Mutational analysis of a minibinder designed against OARD1

The target is the ADP-ribose glycohydrolase OARD1.

Target sequence: IVYIKGDLFTCPGTDSLAHCISEDCHMSAGIAAIFKKKFGGVQELLNQKKKTGDVAVLQRDNRYVYYLITKNKYFHKPTYGNLQKSLEAMKLHCMNNGVTCISMPKIGCGLDRLDWNKVSTVLEEVFEDTDVSITVY

Starting minibinder sequence: GRKVSKAFVRYVVERLYRELLREGKEKGAAELRDMADNRLADPDFDERDFQVILNFFEKILASQ

Computed backbone of the complex, before any changes:
Amino acid sequence: IVYIKGDLFTCPGTDSLAHCISEDCHMSAGIAAIFKKKFGGVQELLNQKKKTGDVAVLQRDNRYVYYLITKNKYFHKPTYGNLQKSLEAMKLHCMNNGVTCISMPKIGCGLDRLDWNKVSTVLEEVFEDTDVSITVY
Amino acid sequence: GRKVSKAFVRYVVERLYRELLREGKEKGAAELRDMADNRLADPDFDERDFQVILNFFEKILASQ
């Protein structure tokens, strides 16, 4: 994992992106609101009908935008177990679609209030057996 | 983060719940209770989680 201070959206345009949302796809606050503004696709995400522990995906230009579904309602707090399941689903998509570079915020640590030390451990364990390069902003 | 008594938070949430009902915000009141129950189950619950709950109440109260 590589750490960069700065705005996530200054990452290379060929990097896939990831962040966490809820099953209801209510992206009104935090970094989720920025993803909604930049990429739209709320109805497209709802139509995928992904449950907690899975991942919804938008394709934008020449990369993927991953929406890790870590909780049922936007006002809930996710669990580390559901985060791990969502990350495993994302890993599978990366392997099947040739994704090698992902940029993300410190997922789960904003309004969701997960501990980054624990999140980063889960993230490293899930991607340990892959060549995927992860950059955290 | 700073610890806060869960019993005190539950007491405050109950009062906020009743206020939302008085304001006709039945859906928001149910959501506030659901949110609080979900977050209070976390053993790491602290003052920051309480502030998130309070901010959610204010948003419900300000809504149509």

All structures and effects described here come from computational prediction, and none has been confirmed by experiment.

M35G+R39D+F56V produces much weaker predicted binding than the starting design, which remains the reference. In that design, binder M35 and F56 pack against target F75, F56 also meets target Y74, and binder R39 lies against target K77 while hydrogen bonding to the F75 backbone. The variant cannot be placed reliably on the target. Loss of hydrophobic cover around F75 is a plausible cause, although the three effects cannot be separated.

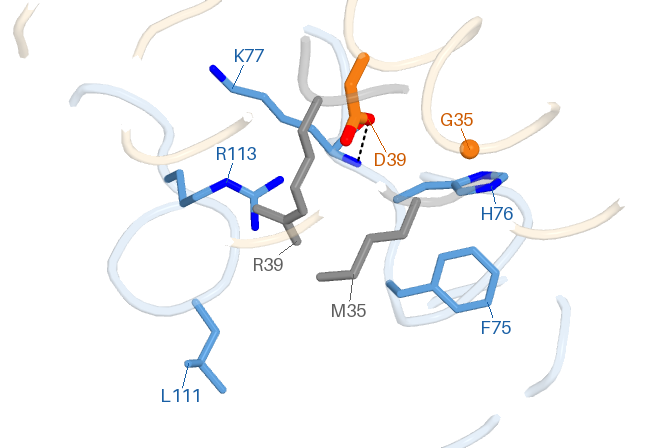
Binder mutations R39D and M35G near target F75, H76, K77, L111 and R113, with old side chains in gray, new ones in orange and target residues in blue. Only one of the repeated predictions is pictured each time, with dashes for its possible hydrogen bonds; the discussion ignores those that don't recur across predictions.

R48L is a predicted gain for binding. Binder R48, on helix 3, rests against target R113, bringing two positive charges together. Leucine keeps the packing without the charge, so relief of repulsion probably explains the improvement. This variant becomes the reference.

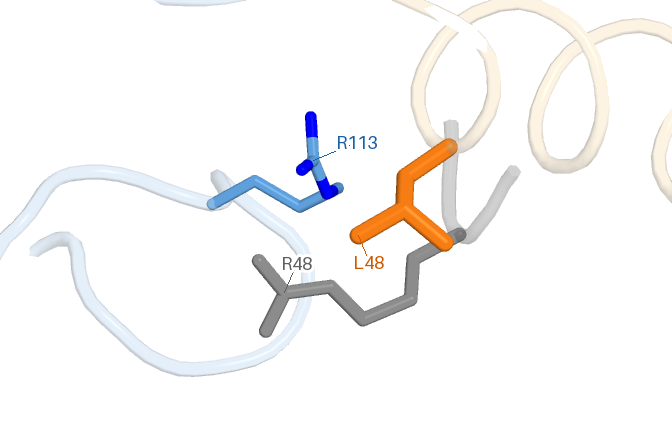
Binder mutation R48L beside target R113.

Variant D46L shows a large loss in predicted affinity. Binder D46, in the loop before helix 3, forms a salt bridge with target R113, whereas leucine makes no persistent contact. A hydrophobic residue suits position 48, but apparently cannot replace the charge partner of the same arginine.

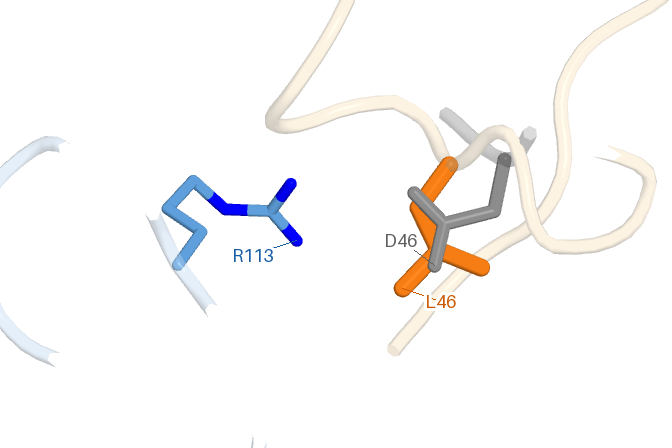
Binder mutation D46L beside target R113.

With D46Y, modelled target engagement falls far below that of the reference. Tyrosine likewise gives up the salt bridge to target R113 and finds no stable contact in exchange. Aromatic rings can stack on arginine, but this position seems to need the carboxylate, and D46 is retained.

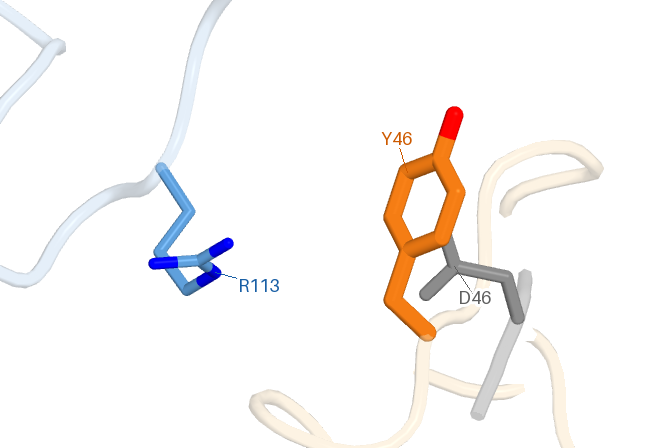
Target R113 and the binder mutation D46Y.

R39Y produces tighter predicted binding. Binder R39, on helix 2, donates a hydrogen bond to the backbone of target F75 and contacts target K77. Tyrosine forgoes that bond but packs against both H76 and K77 of the target. Added ring packing and the removal of a positive charge beside the lysine may outweigh the lost bond. Y39 joins L48 in the reference.

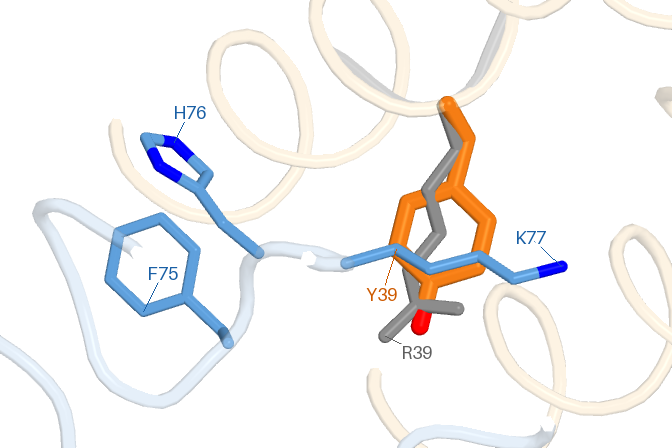
Binder mutation R39Y with target F75, H76 and K77.

E31D+D44E+E58R is a gain for computed binding, and all three mutations are carried forward. Binder residue 31 contacts target F75 both before and after shortening. Binder residue 44 loses a marginal contact with target K118, and residue 58 has no lasting target partner in either form. These contacts do not explain the gain, and no single mutation can be credited.

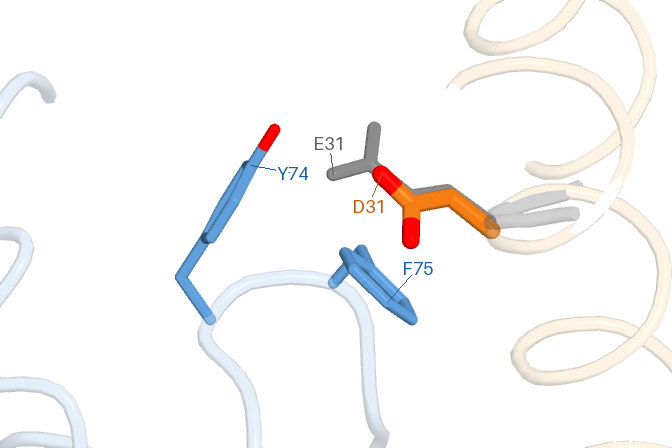
Binder mutation E31D near target Y74 and F75.

Variant N38T has much lower predicted affinity. Like the asparagine, binder T38 packs against target H76 and hydrogen bonds to the backbone of target K77. Nearby, binder Y39 loses its packing with H76, while binder D42 gains packing with K77. The β-branched threonine may disturb the local fit of helix 2, but the contacts hardly account for so large a loss.

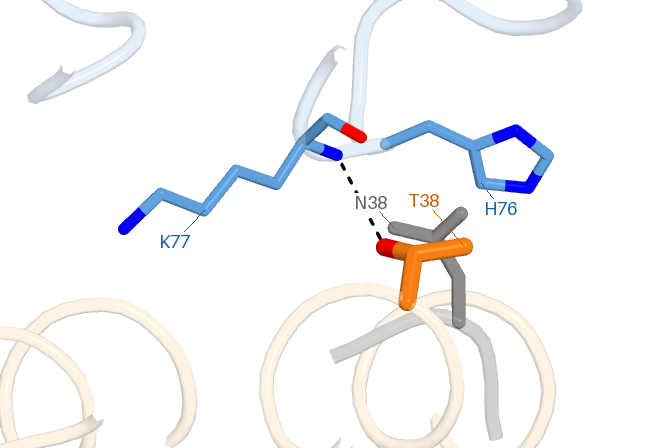
Binder mutation N38T with target H76 and K77.

For D31R+D49N+V52R, predicted engagement is sharply reduced relative to the reference, and no reliable binding mode emerges. In the reference, binder D31 contacts target F75, binder D49 forms salt bridges with target K77 and R113, and binder V52 grazes R113. Removing two acids and adding two arginines probably conflicts with this positively charged site.

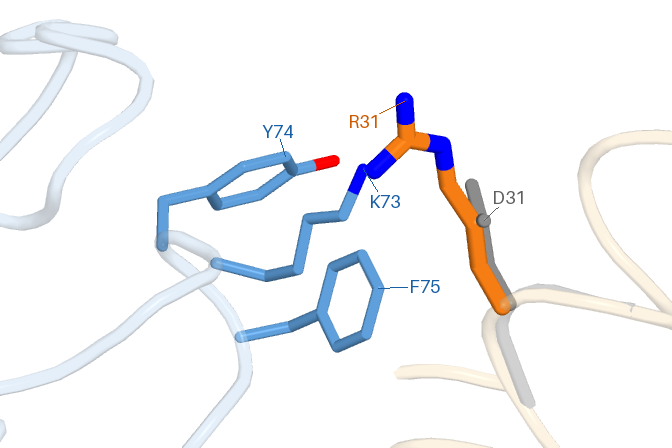
Binder mutation D31R near target K73, Y74 and F75, with the variant superimposed on the earlier design's pose.

E14R+M35A+Y39R produces much weaker modelled binding. Binder position 14 makes no sustained target contact with either side chain. Binder A35 still touches target F75, though with less surface to offer than methionine, and the restored R39 contacts target K77 but not H76. The reversion undoes an earlier gain and probably contributes, while the shares of the other mutations are unknown.

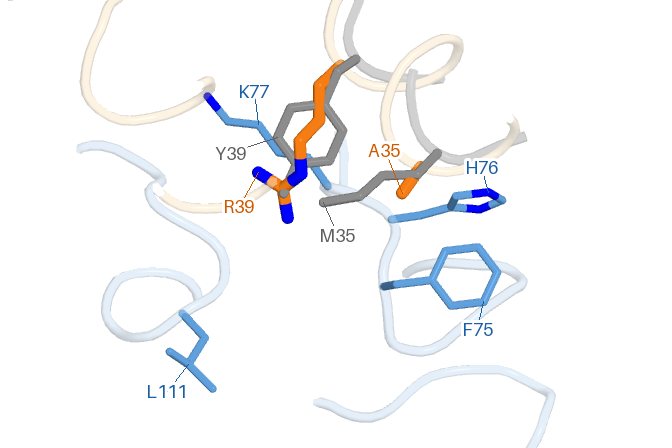
Binder mutations Y39R and M35A with target F75, H76, K77 and L111.

D31W+D46Y+F56W is a large predicted loss for binding. The variant has no dependable placement, so its contacts cannot be assigned. It enlarges two binder residues that adjoin target F75 in the reference and removes an acid paired with target R113. Because D46Y is already very costly alone, the result says little about F56W itself.

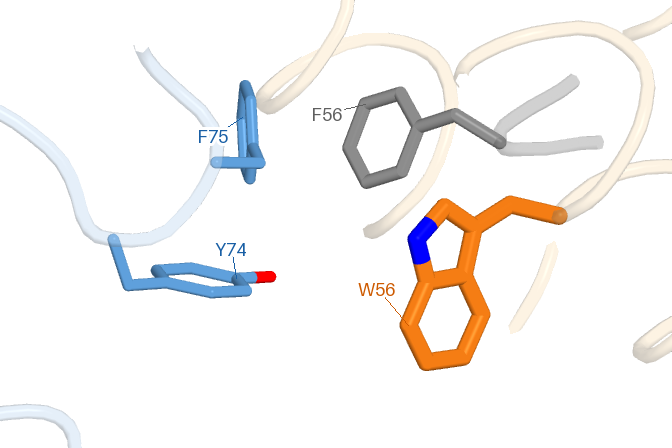
Binder mutation F56W beside target Y74 and F75.

Variant N38E shows a steep drop in computed affinity. Binder E38 still packs against target H76 and now hydrogen bonds to it, but the bond to the backbone of target K77 is gone. Glutamate is longer than asparagine and lacks its amide donor. Since threonine keeps the backbone bond and also fares poorly, the shape of asparagine probably matters as well.

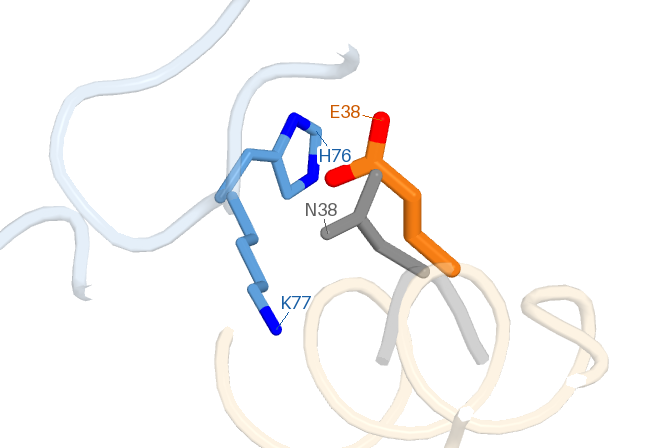
Binder mutation N38E with target H76 and K77.

With D49Q, predicted engagement is greatly reduced from the reference level. Binder D49 pairs with both K77 and R113 of the target, whereas neutral glutamine only packs against K77. The salt bridge between binder D46 and R113 also disappears, suggesting that D49 helps hold the arginine where both acids can reach it.

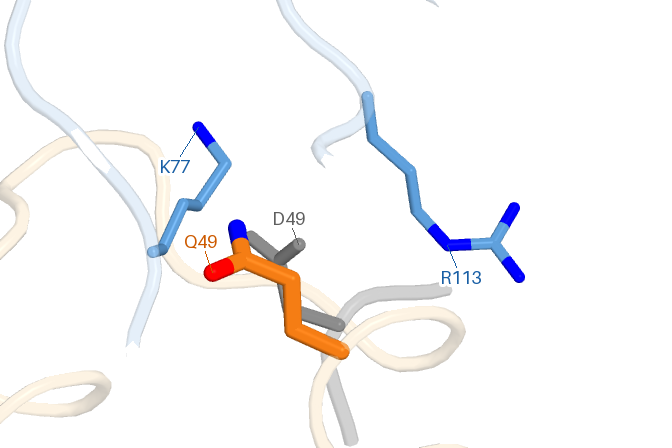
Binder mutation D49Q near target K77 and R113.

N38Y+D46Y+D49Y produces far weaker predicted binding, with no trustworthy arrangement of the complex. Bulky, neutral rings replace the binder asparagine that bonds to the target backbone and both acids that pair with target R113. Each position is sensitive to single mutation, so several defects may combine here.

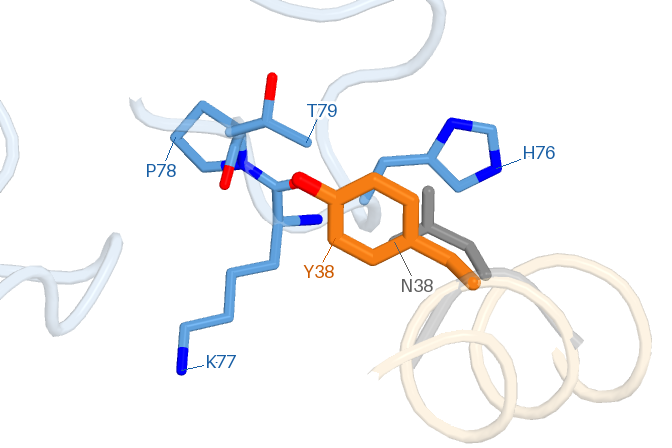
Binder mutation N38Y near target H76, K77, P78 and T79, with the variant overlaid on the earlier design's pose.

D49N is a large loss for modelled binding. Binder N49 only brushes target K77, and both salt bridges of the aspartate are lost. Binder D46 again loses its bridge to target R113, and new packing of binder V52 against R113 does not compensate. Asparagine is nearly the size of aspartate, so this result, together with D49Q, points to a need for negative charge.

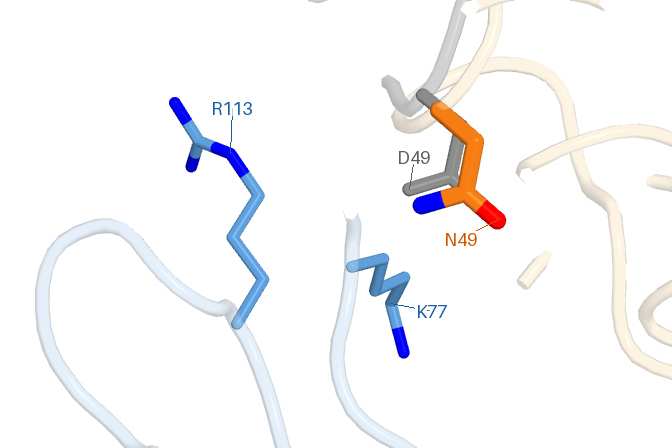
Binder mutation D49N near target K77 and R113.

Variant D31N+D34L+L48Y has much lower expected affinity, and its position on the target is uncertain. In the reference, binder D31 and D34 contact target F75, D34 hydrogen bonds to target H76, and binder L48 lightly touches target R113. A leucine side chain cannot form that hydrogen bond, and two negative charges are lost. Either could matter, but none of these mutations is tested alone.

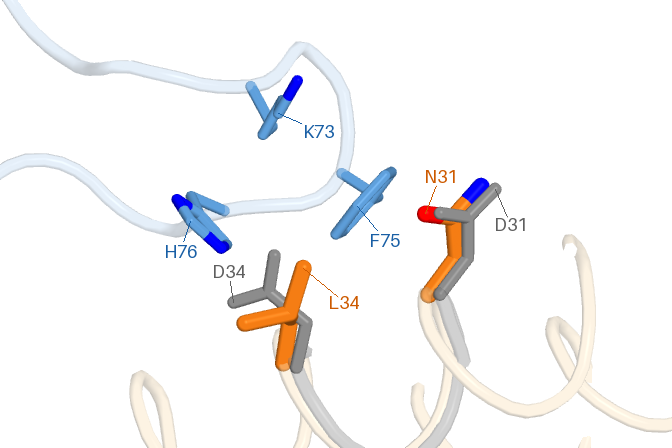
Binder mutations D34L and D31N with target K73, F75 and H76.

With D31W, computed engagement is far poorer than in the reference. Binder D31 packs against target F75, whereas tryptophan makes only a glancing contact with target Y74, and the binder shifts on the target. The large indole apparently does not fit the original arrangement, despite its aromatic neighbours. The mutation is not retained.

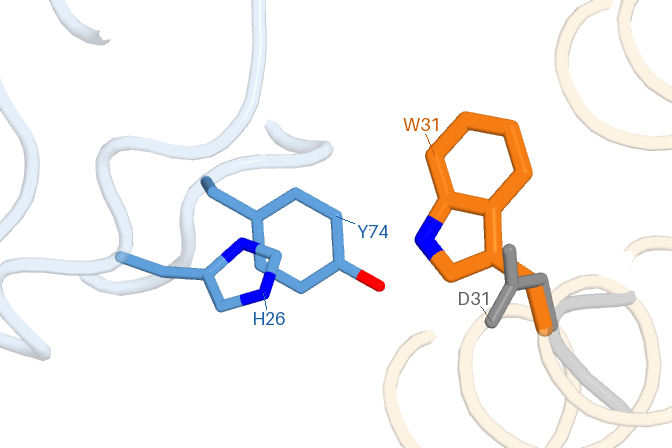
Binder mutation D31W near target H26 and Y74, with the old binder superimposed on the new pose.

The best design overall carries E31D+R39Y+D44E+R48L+E58R. It is predicted to bind far better than the starting design, and its interface is modelled with confidence.

Final sequence: GRKVSKAFVRYVVERLYRELLREGKEKGAADLRDMADNYLADPEFDELDFQVILNFFRKILASQ

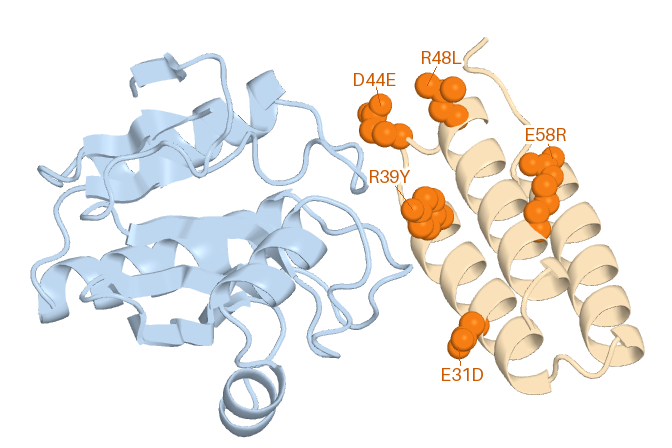
The final complex, with the target in pale blue, the binder in pale orange and side chains that differ from the start as orange spheres.

The predictions favor a binder that packs around the target loop residues Y74, F75 and H76 and offers acids to target K77 and R113. On the binder, hydrophobic M35 and F56 cover F75 together with D31 and D34, and F56 also reaches Y74. D34 hydrogen bonds to H76, the amide of N38 bonds to the K77 backbone, and aromatic Y39 lies against H76 and K77. Single mutations support asparagine at 38 and tyrosine at 39, whereas positions 34, 35 and 56 are varied only in combination.

The charged part of the interface rests on binder D46, paired with target R113, and binder D49, paired with both K77 and R113. Binder D42 adds a salt bridge to K77, although its importance is untested. At binder position 48, neutral leucine is preferred to arginine. The predictions disfavor positive charge beside the two basic target residues, neutral replacements at binder 46 or 49 (even a closely matched amide at 49), threonine or glutamate at 38, and the bulk of tryptophan at 31.